# Fitting a nanobody to a heavy-metal-associated domain

A phenylalanine on a beta strand, with aliphatic and polar neighbours and several aspartates nearby, marks this site on a heavy-metal-associated domain-containing protein from Bacteroidota. The binder is a nanobody (VHH). All structures and binding outcomes here come from computation, not from measurement.

Target sequence: MRCLFFILLASSCSLGYCQKNKFDTLFIQTSALCQDCKQRIESSLNNQRGVKYAELDLDTKVAICVYRPAKNTASCLRLAVAKVGYDADDVKAYPEAVLLLPKCCQPGGH

Starting nanobody: EVQLVESGGGVVQPGGSLRLSCVASRIAFSKSAMAWYRQTPGNQRDWLATILPDGRTNYADSVKGRFTVSRDNAKNTVYLQMNSLRPEDTALYYCRDQRNNYWGQGTLVTVSS

Predicted structure:
């Protein structure tokens, strides 16, 4: 002890530390129907804390959201989609938000 | 580099069945949404089915009830079980990794008497 000042500069980039600074990827099944739906969902997700980017695929209707799990959660990201009028996995769209969508974006697509 | 390799294509009679496989390498497959598409000459690729990392699935209306997508995360493999095949199902079939936006090279399915 007295002869060795041990500088174990933490190899604290062990899995736990590195994961705290890493991004995770969330896939959200949405009720999107059209290009305007894509823009609304992407805008909502990209404005959330810790989101690096989000993109919705109109073919699959699945949004990919790359985010920092230290700054946000999957539940909050699903709510961001629901609050702008779209189902997000098992989270239902907020009814008041659905009513504000153009008719082509509402259920039934009319 | 991500590689997706489809297999299981071939020639089958109308009403027949075929199971396609897509083996992925060098991805975190258990964290990827996987999809199947098909393409006929002169047309865009048509989406058929998606399977999420948690196993939830969705299908295009044209194949719902006839096609089933599944995954085996231990084998890094996604499957497409195709039943009640019709001549209009003749196409080149692709798997897609939506997380990395990678496509396989495709496997040909021909439905012909």
């Amino acid at each position: 002890m007295r002869c060795l000042f041990f500088i174990l500069l933490a190899s604290s980039c062990s899995l736990g530390y590195c994961q705290k600074n890493k991004f995770d990827t969330l896939f959200i099944q949405t009720s999107a129907l059209c290009q305007d739906c894509k823009q609304r969902i992407e805008s909502s997700l990209n404005n959330q804390r810790g989101v690096k980017y989000a993109e919705l695929d109109l073919d699959t209707k699945v949004a990919i959201c790359v985010y920092r799990p230290a700054k946000n959660t999957a539940s909050c990201l699903r709510l961001a989609v629901a609050k702008v009028g779209y189902d997000a996995d098992d989270v239902k769209a907020y009814p008041e938000a659905v009513l504000l969508l153009p008719k082509c974006c509402q259920p039934g697509g009319h | 580099e991500v590689q997706l390799v489809e297999s299981g294509g071939g020639v089958v009679q109308p009403g027949g069945s075929l199971r396609l496989s897509c083996v992925a390498s060098r991805i975190a497959f258990s964290k990827s949404a996987m999809a199947w598409y098909r393409q006929t000459p002169g047309n865009q690729r048509d989406w058929l089915a998606t399977i999420l990392p948690d196993g939830r699935t969705n299908y295009a209306d044209s194949v719902k009830g006839r096609f089933t997508v599944s995954r085996d995360n231990a084998k890094n493999t996604v499957y497409l079980q195709m039943n009640s095949l019709r001549p209009e199902d003749t196409a080149l079939y692709y798997c897609r990794d939506q997380r990395n936006n990678y496509w396989g090279q495709g496997t040909l399915v021909t439905v012909s008497s």

Residues are numbered sequentially along each chain, without an antibody numbering scheme. The phenylalanine is target F27, and binder A33, P53 and R99 initially rest against it. From the binder's framework, Y37 and W47 meet the target loop carrying D59 and T60, while binder R56 and R96 form salt bridges with target D89 and D57, respectively.

## R99S

Problem: Binder R99, in CDR3, lies against target F27 and I64. What happens when it becomes serine?

Solution: The mutant scores below the starting design, and the model cannot place it reliably. Serine is probably too short to cover the surface that arginine reaches.

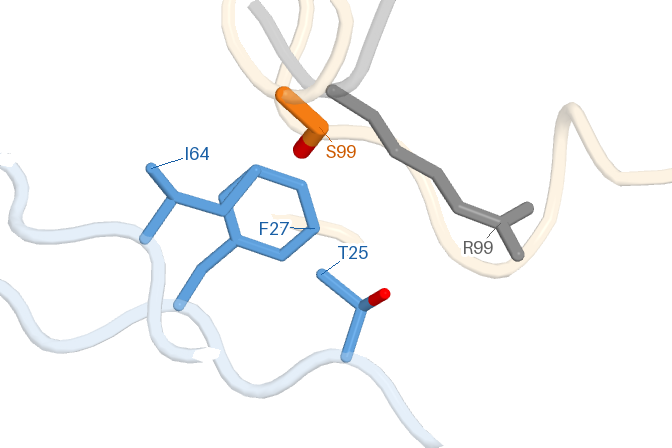
R99S is overlaid on the earlier pose, with the old side chain in gray, the new one in orange and target T25, F27 and I64 in blue. Only one of the repeated predictions is pictured each time, with dashes for its possible hydrogen bonds; some don't hold up in repeat predictions, and the text doesn't count them.

## N58D

Problem: In CDR2, binder N58 only grazes target Q29. How does aspartate fare there?

Solution: The calculation disfavors it and finds no dependable pose. Such a faint contact explains little, though added negative charge may suit this aspartate-rich site poorly.

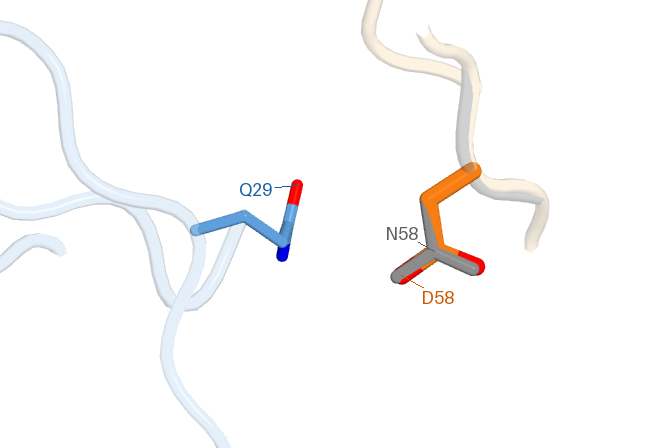
N58D is laid onto the earlier pose beside target Q29.

## P53K

Problem: Binder P53, in CDR2, rests on target F27. What does lysine do in its place?

Solution: By the model, the mutant is less likely to bind, and its position is uncertain. A compact, rigid proline plausibly fits the aromatic ring better than a flexible, charged chain.

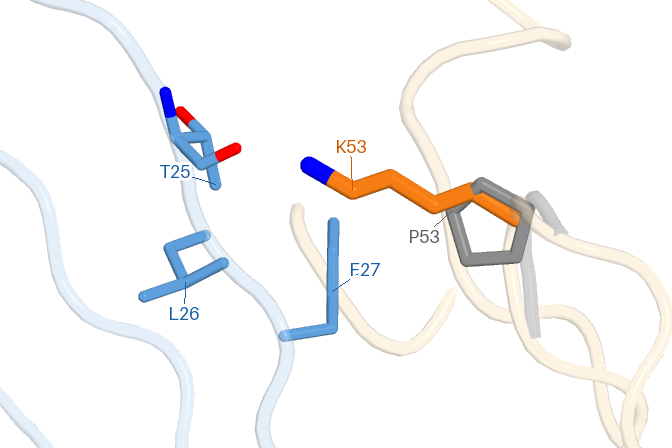
P53K is superimposed on the earlier pose with target T25, L26 and F27.

## Q98A

Problem: Binder Q98, in CDR3, hydrogen-bonds to target T60 and the backbone of V62, and also packs against V62. How does alanine compare?

Solution: It scores below the starting design, with no clear placement. A lone methyl group probably leaves this part of the interface underfilled.

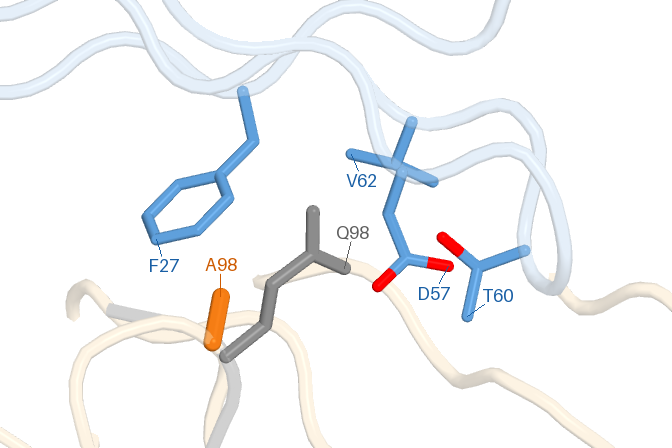
Q98A is shown on the earlier pose with target F27, D57, T60 and V62.

## S32A

Problem: Binder S32, in CDR1, brushes target F27. What follows from removing its hydroxyl?

Solution: The calculation favors S32A, which becomes the running best. A32 has no steady target contact, but binder L52 gains packing against target F27 and Q29. Binder R56 gains a hydrogen bond to the F27 backbone and loses its packing on target D89. The effect seems indirect, perhaps through how the loops settle.

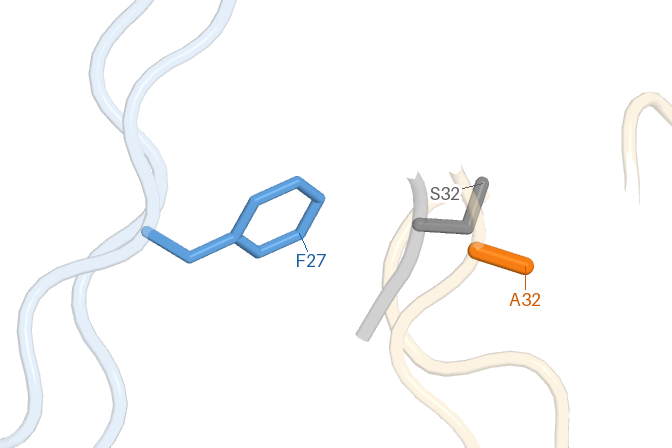
S32A appears beside target F27.

## A33V and R56Q

Problem: Binder A33, in CDR1, touches target F27. Binder R56, in CDR2, bonds to the F27 backbone and pairs with target D89, near the like-charged target R78. What if they become valine and glutamine?

Solution: The mutant scores far below the running best and has no reliable pose. Crowding at the ring or loss of the salt bridge could be responsible; this pair cannot separate them.

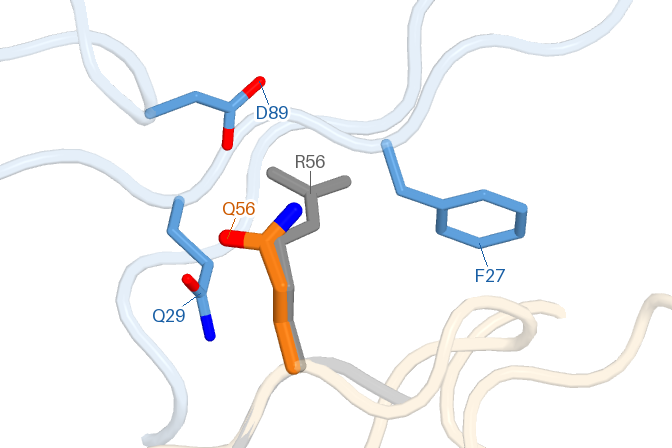
R56Q is overlaid on the earlier pose with target F27, Q29 and D89.

## L52F

Problem: Binder L52, in CDR2, nestles against target F27, Q29 and V62. How does phenylalanine fare?

Solution: It is strongly disfavored by the calculation, which gives no trustworthy placement. Both residues are hydrophobic, so the ring's size and rigidity are the likelier trouble.

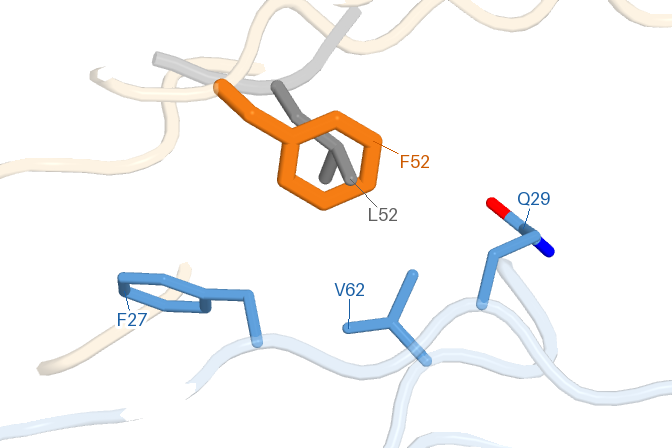
L52F is shown with target F27, Q29 and V62.

## Q98M

Problem: In the running best, binder Q98 contacts target D57, T60 and I64 and keeps its hydrogen bonds to T60 and the V62 backbone. What does methionine bring?

Solution: The model makes this mutant far less likely to bind and leaves its pose unresolved. Methionine gives up the amide's hydrogen bonding, and its flexible chain may pack too loosely to compensate.

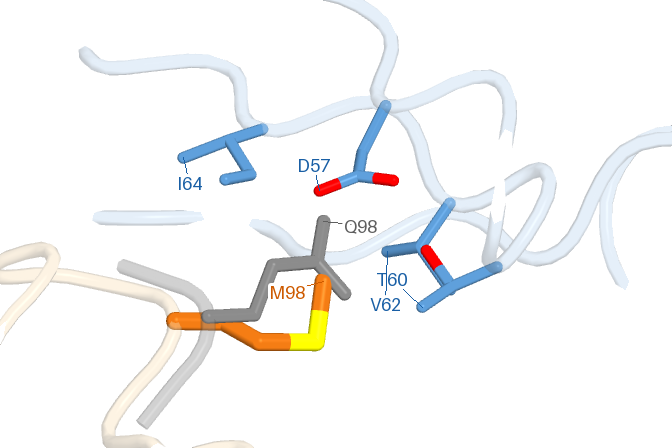
Q98M appears with target D57, T60, V62 and I64.

## R56K

Problem: Binder R56 bonds to the target F27 backbone and bridges to D89, close to target R78. What changes with lysine?

Solution: The mutant scores below the running best. K56 keeps the salt bridge but lacks the backbone bond, and binder L52 loses contact with target Q29. This suggests that arginine's broad guanidinium group offers more than charge alone.

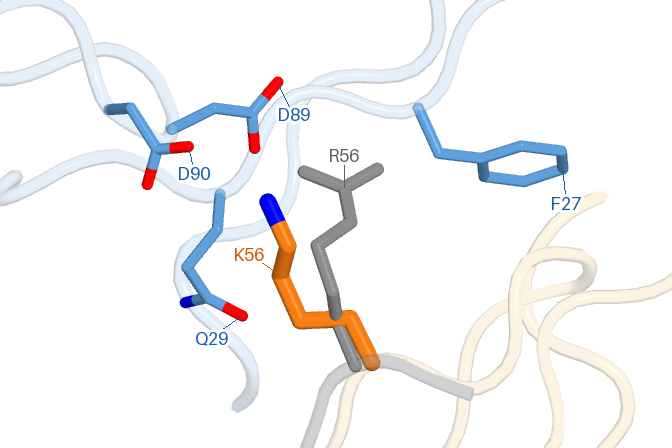
R56K is drawn with target F27, Q29, D89 and D90.

## A33F

Problem: The methyl group of binder A33 meets target F27. What happens with a second aromatic ring here?

Solution: The calculation heavily disfavors it, and no convincing complex emerges. Rings can stack when they have room, but this space probably fits little more than a methyl.

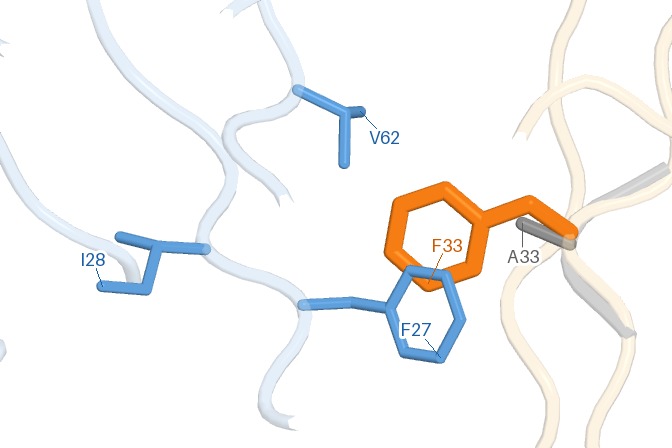
A33F is laid onto the earlier pose with target F27, I28 and V62.

## A33S and R99Q

Problem: Binder A33 sits on target F27, while binder R99 now hydrogen-bonds to target T25 and lies against T25 and I64. How do serine and glutamine fare together?

Solution: They score far below the running best, without a settled pose. A hydroxyl may suit the ring poorly, and glutamine lacks arginine's reach and charge, but neither mutation is tested alone.

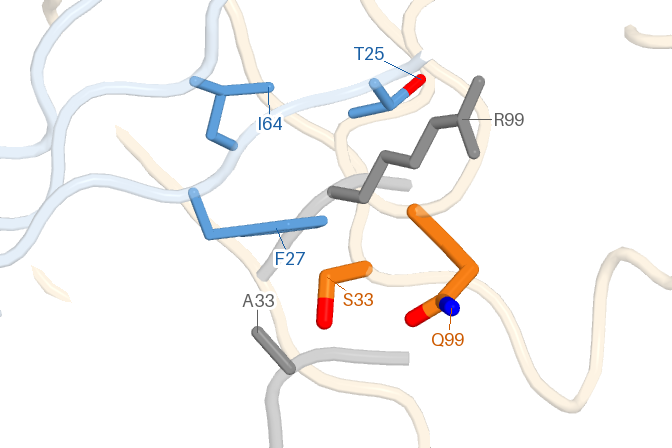
R99Q and A33S are shown with target T25, F27 and I64.

## Q98L

Problem: Binder Q98 still touches target D57, T60 and I64, with hydrogen bonds to T60 and the V62 backbone. What does leucine do?

Solution: Q98L is strongly favored by the calculation and joins S32A in the running best. L98 packs against target T60 and V62. Binder N58 gains packing on target Q29 as binder L52 loses it, and binder R56 trades its backbone bond for packing on target D89. Since alanine and methionine both score lower, leucine's branched shape probably matters, fitting closely enough to outweigh the lost hydrogen bonds.

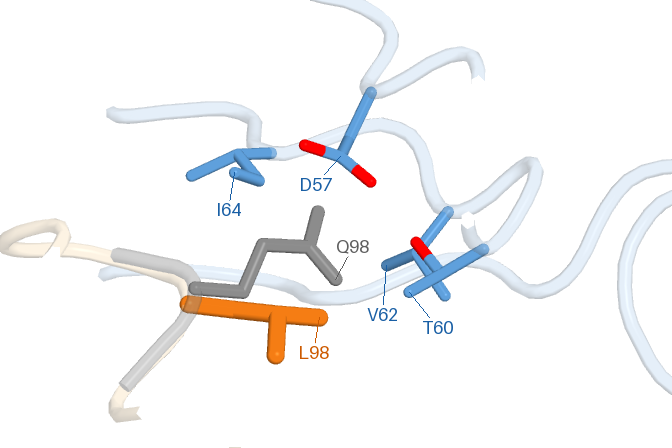
Q98L appears with target D57, T60, V62 and I64.

## A33P

Problem: Binder A33 remains against target F27 in the new running best. How does proline compare?

Solution: By the model, it is much less likely to bind. P33 still touches F27, but binder L52 loses that ring and binder R99 loses its hydrogen bond to target T25. Proline may distort the backbone enough to displace these contacts.

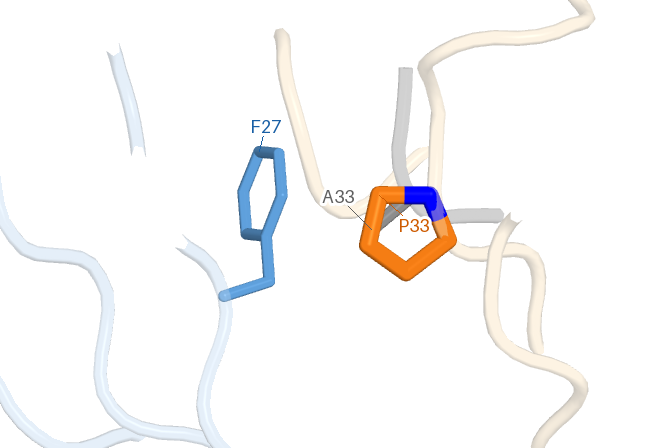
A33P is drawn beside target F27.

## R56Y

Problem: Binder R56 now packs and pairs with target D89, still near target R78. What follows from tyrosine?

Solution: The mutant scores far below the running best and cannot be placed with confidence. Losing the salt bridge and adding a bulky ring likely outweigh any relief from repulsion.

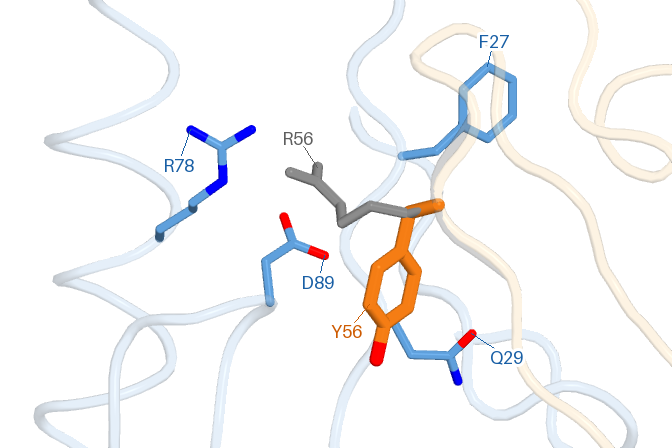
R56Y is overlaid on the earlier pose with target F27, Q29, R78 and D89.

## L52I and N58L

Problem: Binder L52 contacts target F27 and V62, and binder N58 leans on target Q29. What if they become isoleucine and leucine?

Solution: The calculation strongly disfavors the pair and yields no firm pose. Branching nearer the backbone could spoil packing at 52, or leucine could be a poor partner for polar Q29; their shares are unknown.

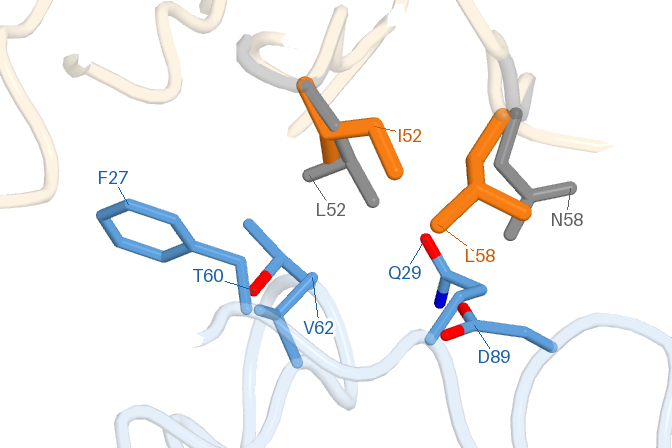
L52I and N58L are superimposed on the earlier pose with target F27, Q29, T60, V62 and D89.

## A33Q and A35V

Problem: In CDR1, binder A33 meets target F27 and binder A35 just reaches target T60. How do glutamine and valine fare?

Solution: This mutant is far less likely to bind, by the model, and its placement is unclear. Both side chains grow, so crowding at either position is plausible.

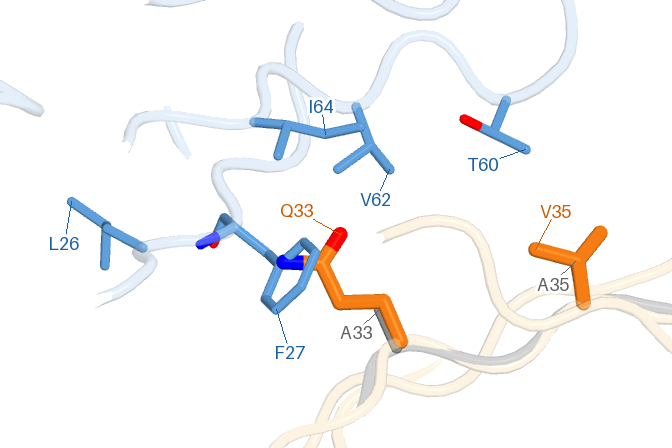
A33Q and A35V are laid onto the earlier pose with target L26, F27, T60, V62 and I64.

## K31R and M34F

Problem: Also in CDR1, binder K31 lies near the like-charged target K22, while binder M34 has no lasting target contact. What do arginine and phenylalanine change?

Solution: The mutant scores above the running best, and both mutations are kept. R31 remains near K22 but adds a salt bridge with target D24, while F34 makes no steady contact. The bridge is a plausible reason, though F34 might contribute from within the nanobody, and neither can take sole credit.

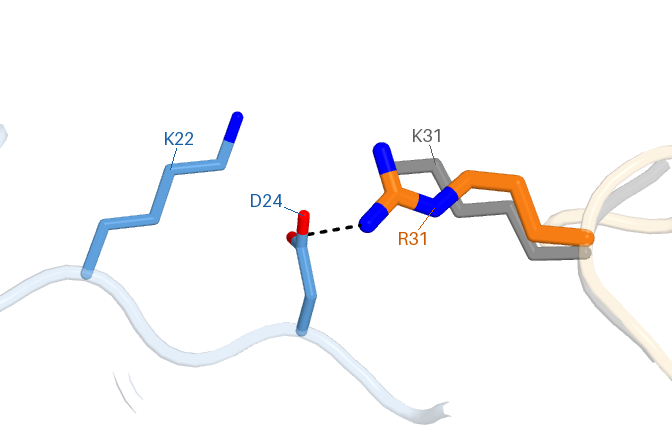
K31R is shown with target K22 and D24.

## The design with K31R, S32A, M34F and Q98L

The overall best carries these four mutations. It scores far above the starting design, and its interface is predicted with confidence.

Final nanobody: EVQLVESGGGVVQPGGSLRLSCVASRIAFSRAAFAWYRQTPGNQRDWLATILPDGRTNYADSVKGRFTVSRDNAKNTVYLQMNSLRPEDTALYYCRDLRNNYWGQGTLVTVSS

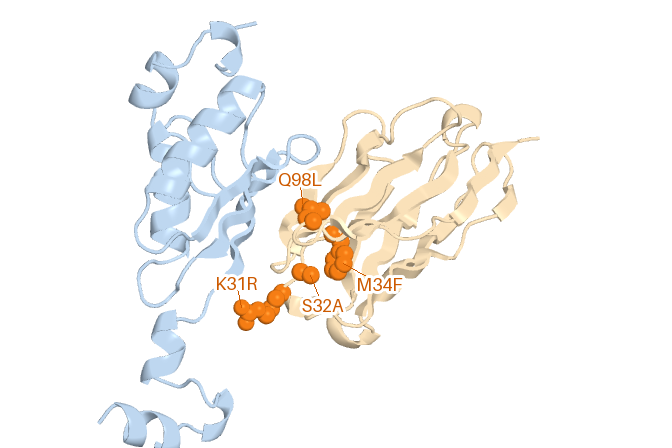
The whole final complex shows the target in pale blue and the binder in pale orange, with side chains that differ from the start as orange spheres.

## What does this target want from a binder?

The predictions favor close packing around target F27, supplied by a small alanine at binder position 33, leucine at 52 and proline at 53. Binder R99 also reaches the ring and, in the final model, hydrogen-bonds to target T25 and Y53. Against target T60 and V62, leucine is the preferred residue among those tried at binder position 98. Alanine at 32 appears to help indirectly.

Around this core, the favored design sets arginines against target aspartates: R31 with D24, R96 with D57, and R56 with D90 in the final model, while still packing on D89. Binder N58 offers a neutral, polar partner for target Q29. Binder Y37 and W47 hold the loop around target D59, though they and R96 are never varied.

The predictions argue against aromatic bulk at binder positions 33, 52 and 56, proline at 33, lysine at 53 or 56, aspartate at 58 and serine at 99. They also disfavor alanine or methionine at 98, where shape seems to count for more than hydrophobicity alone.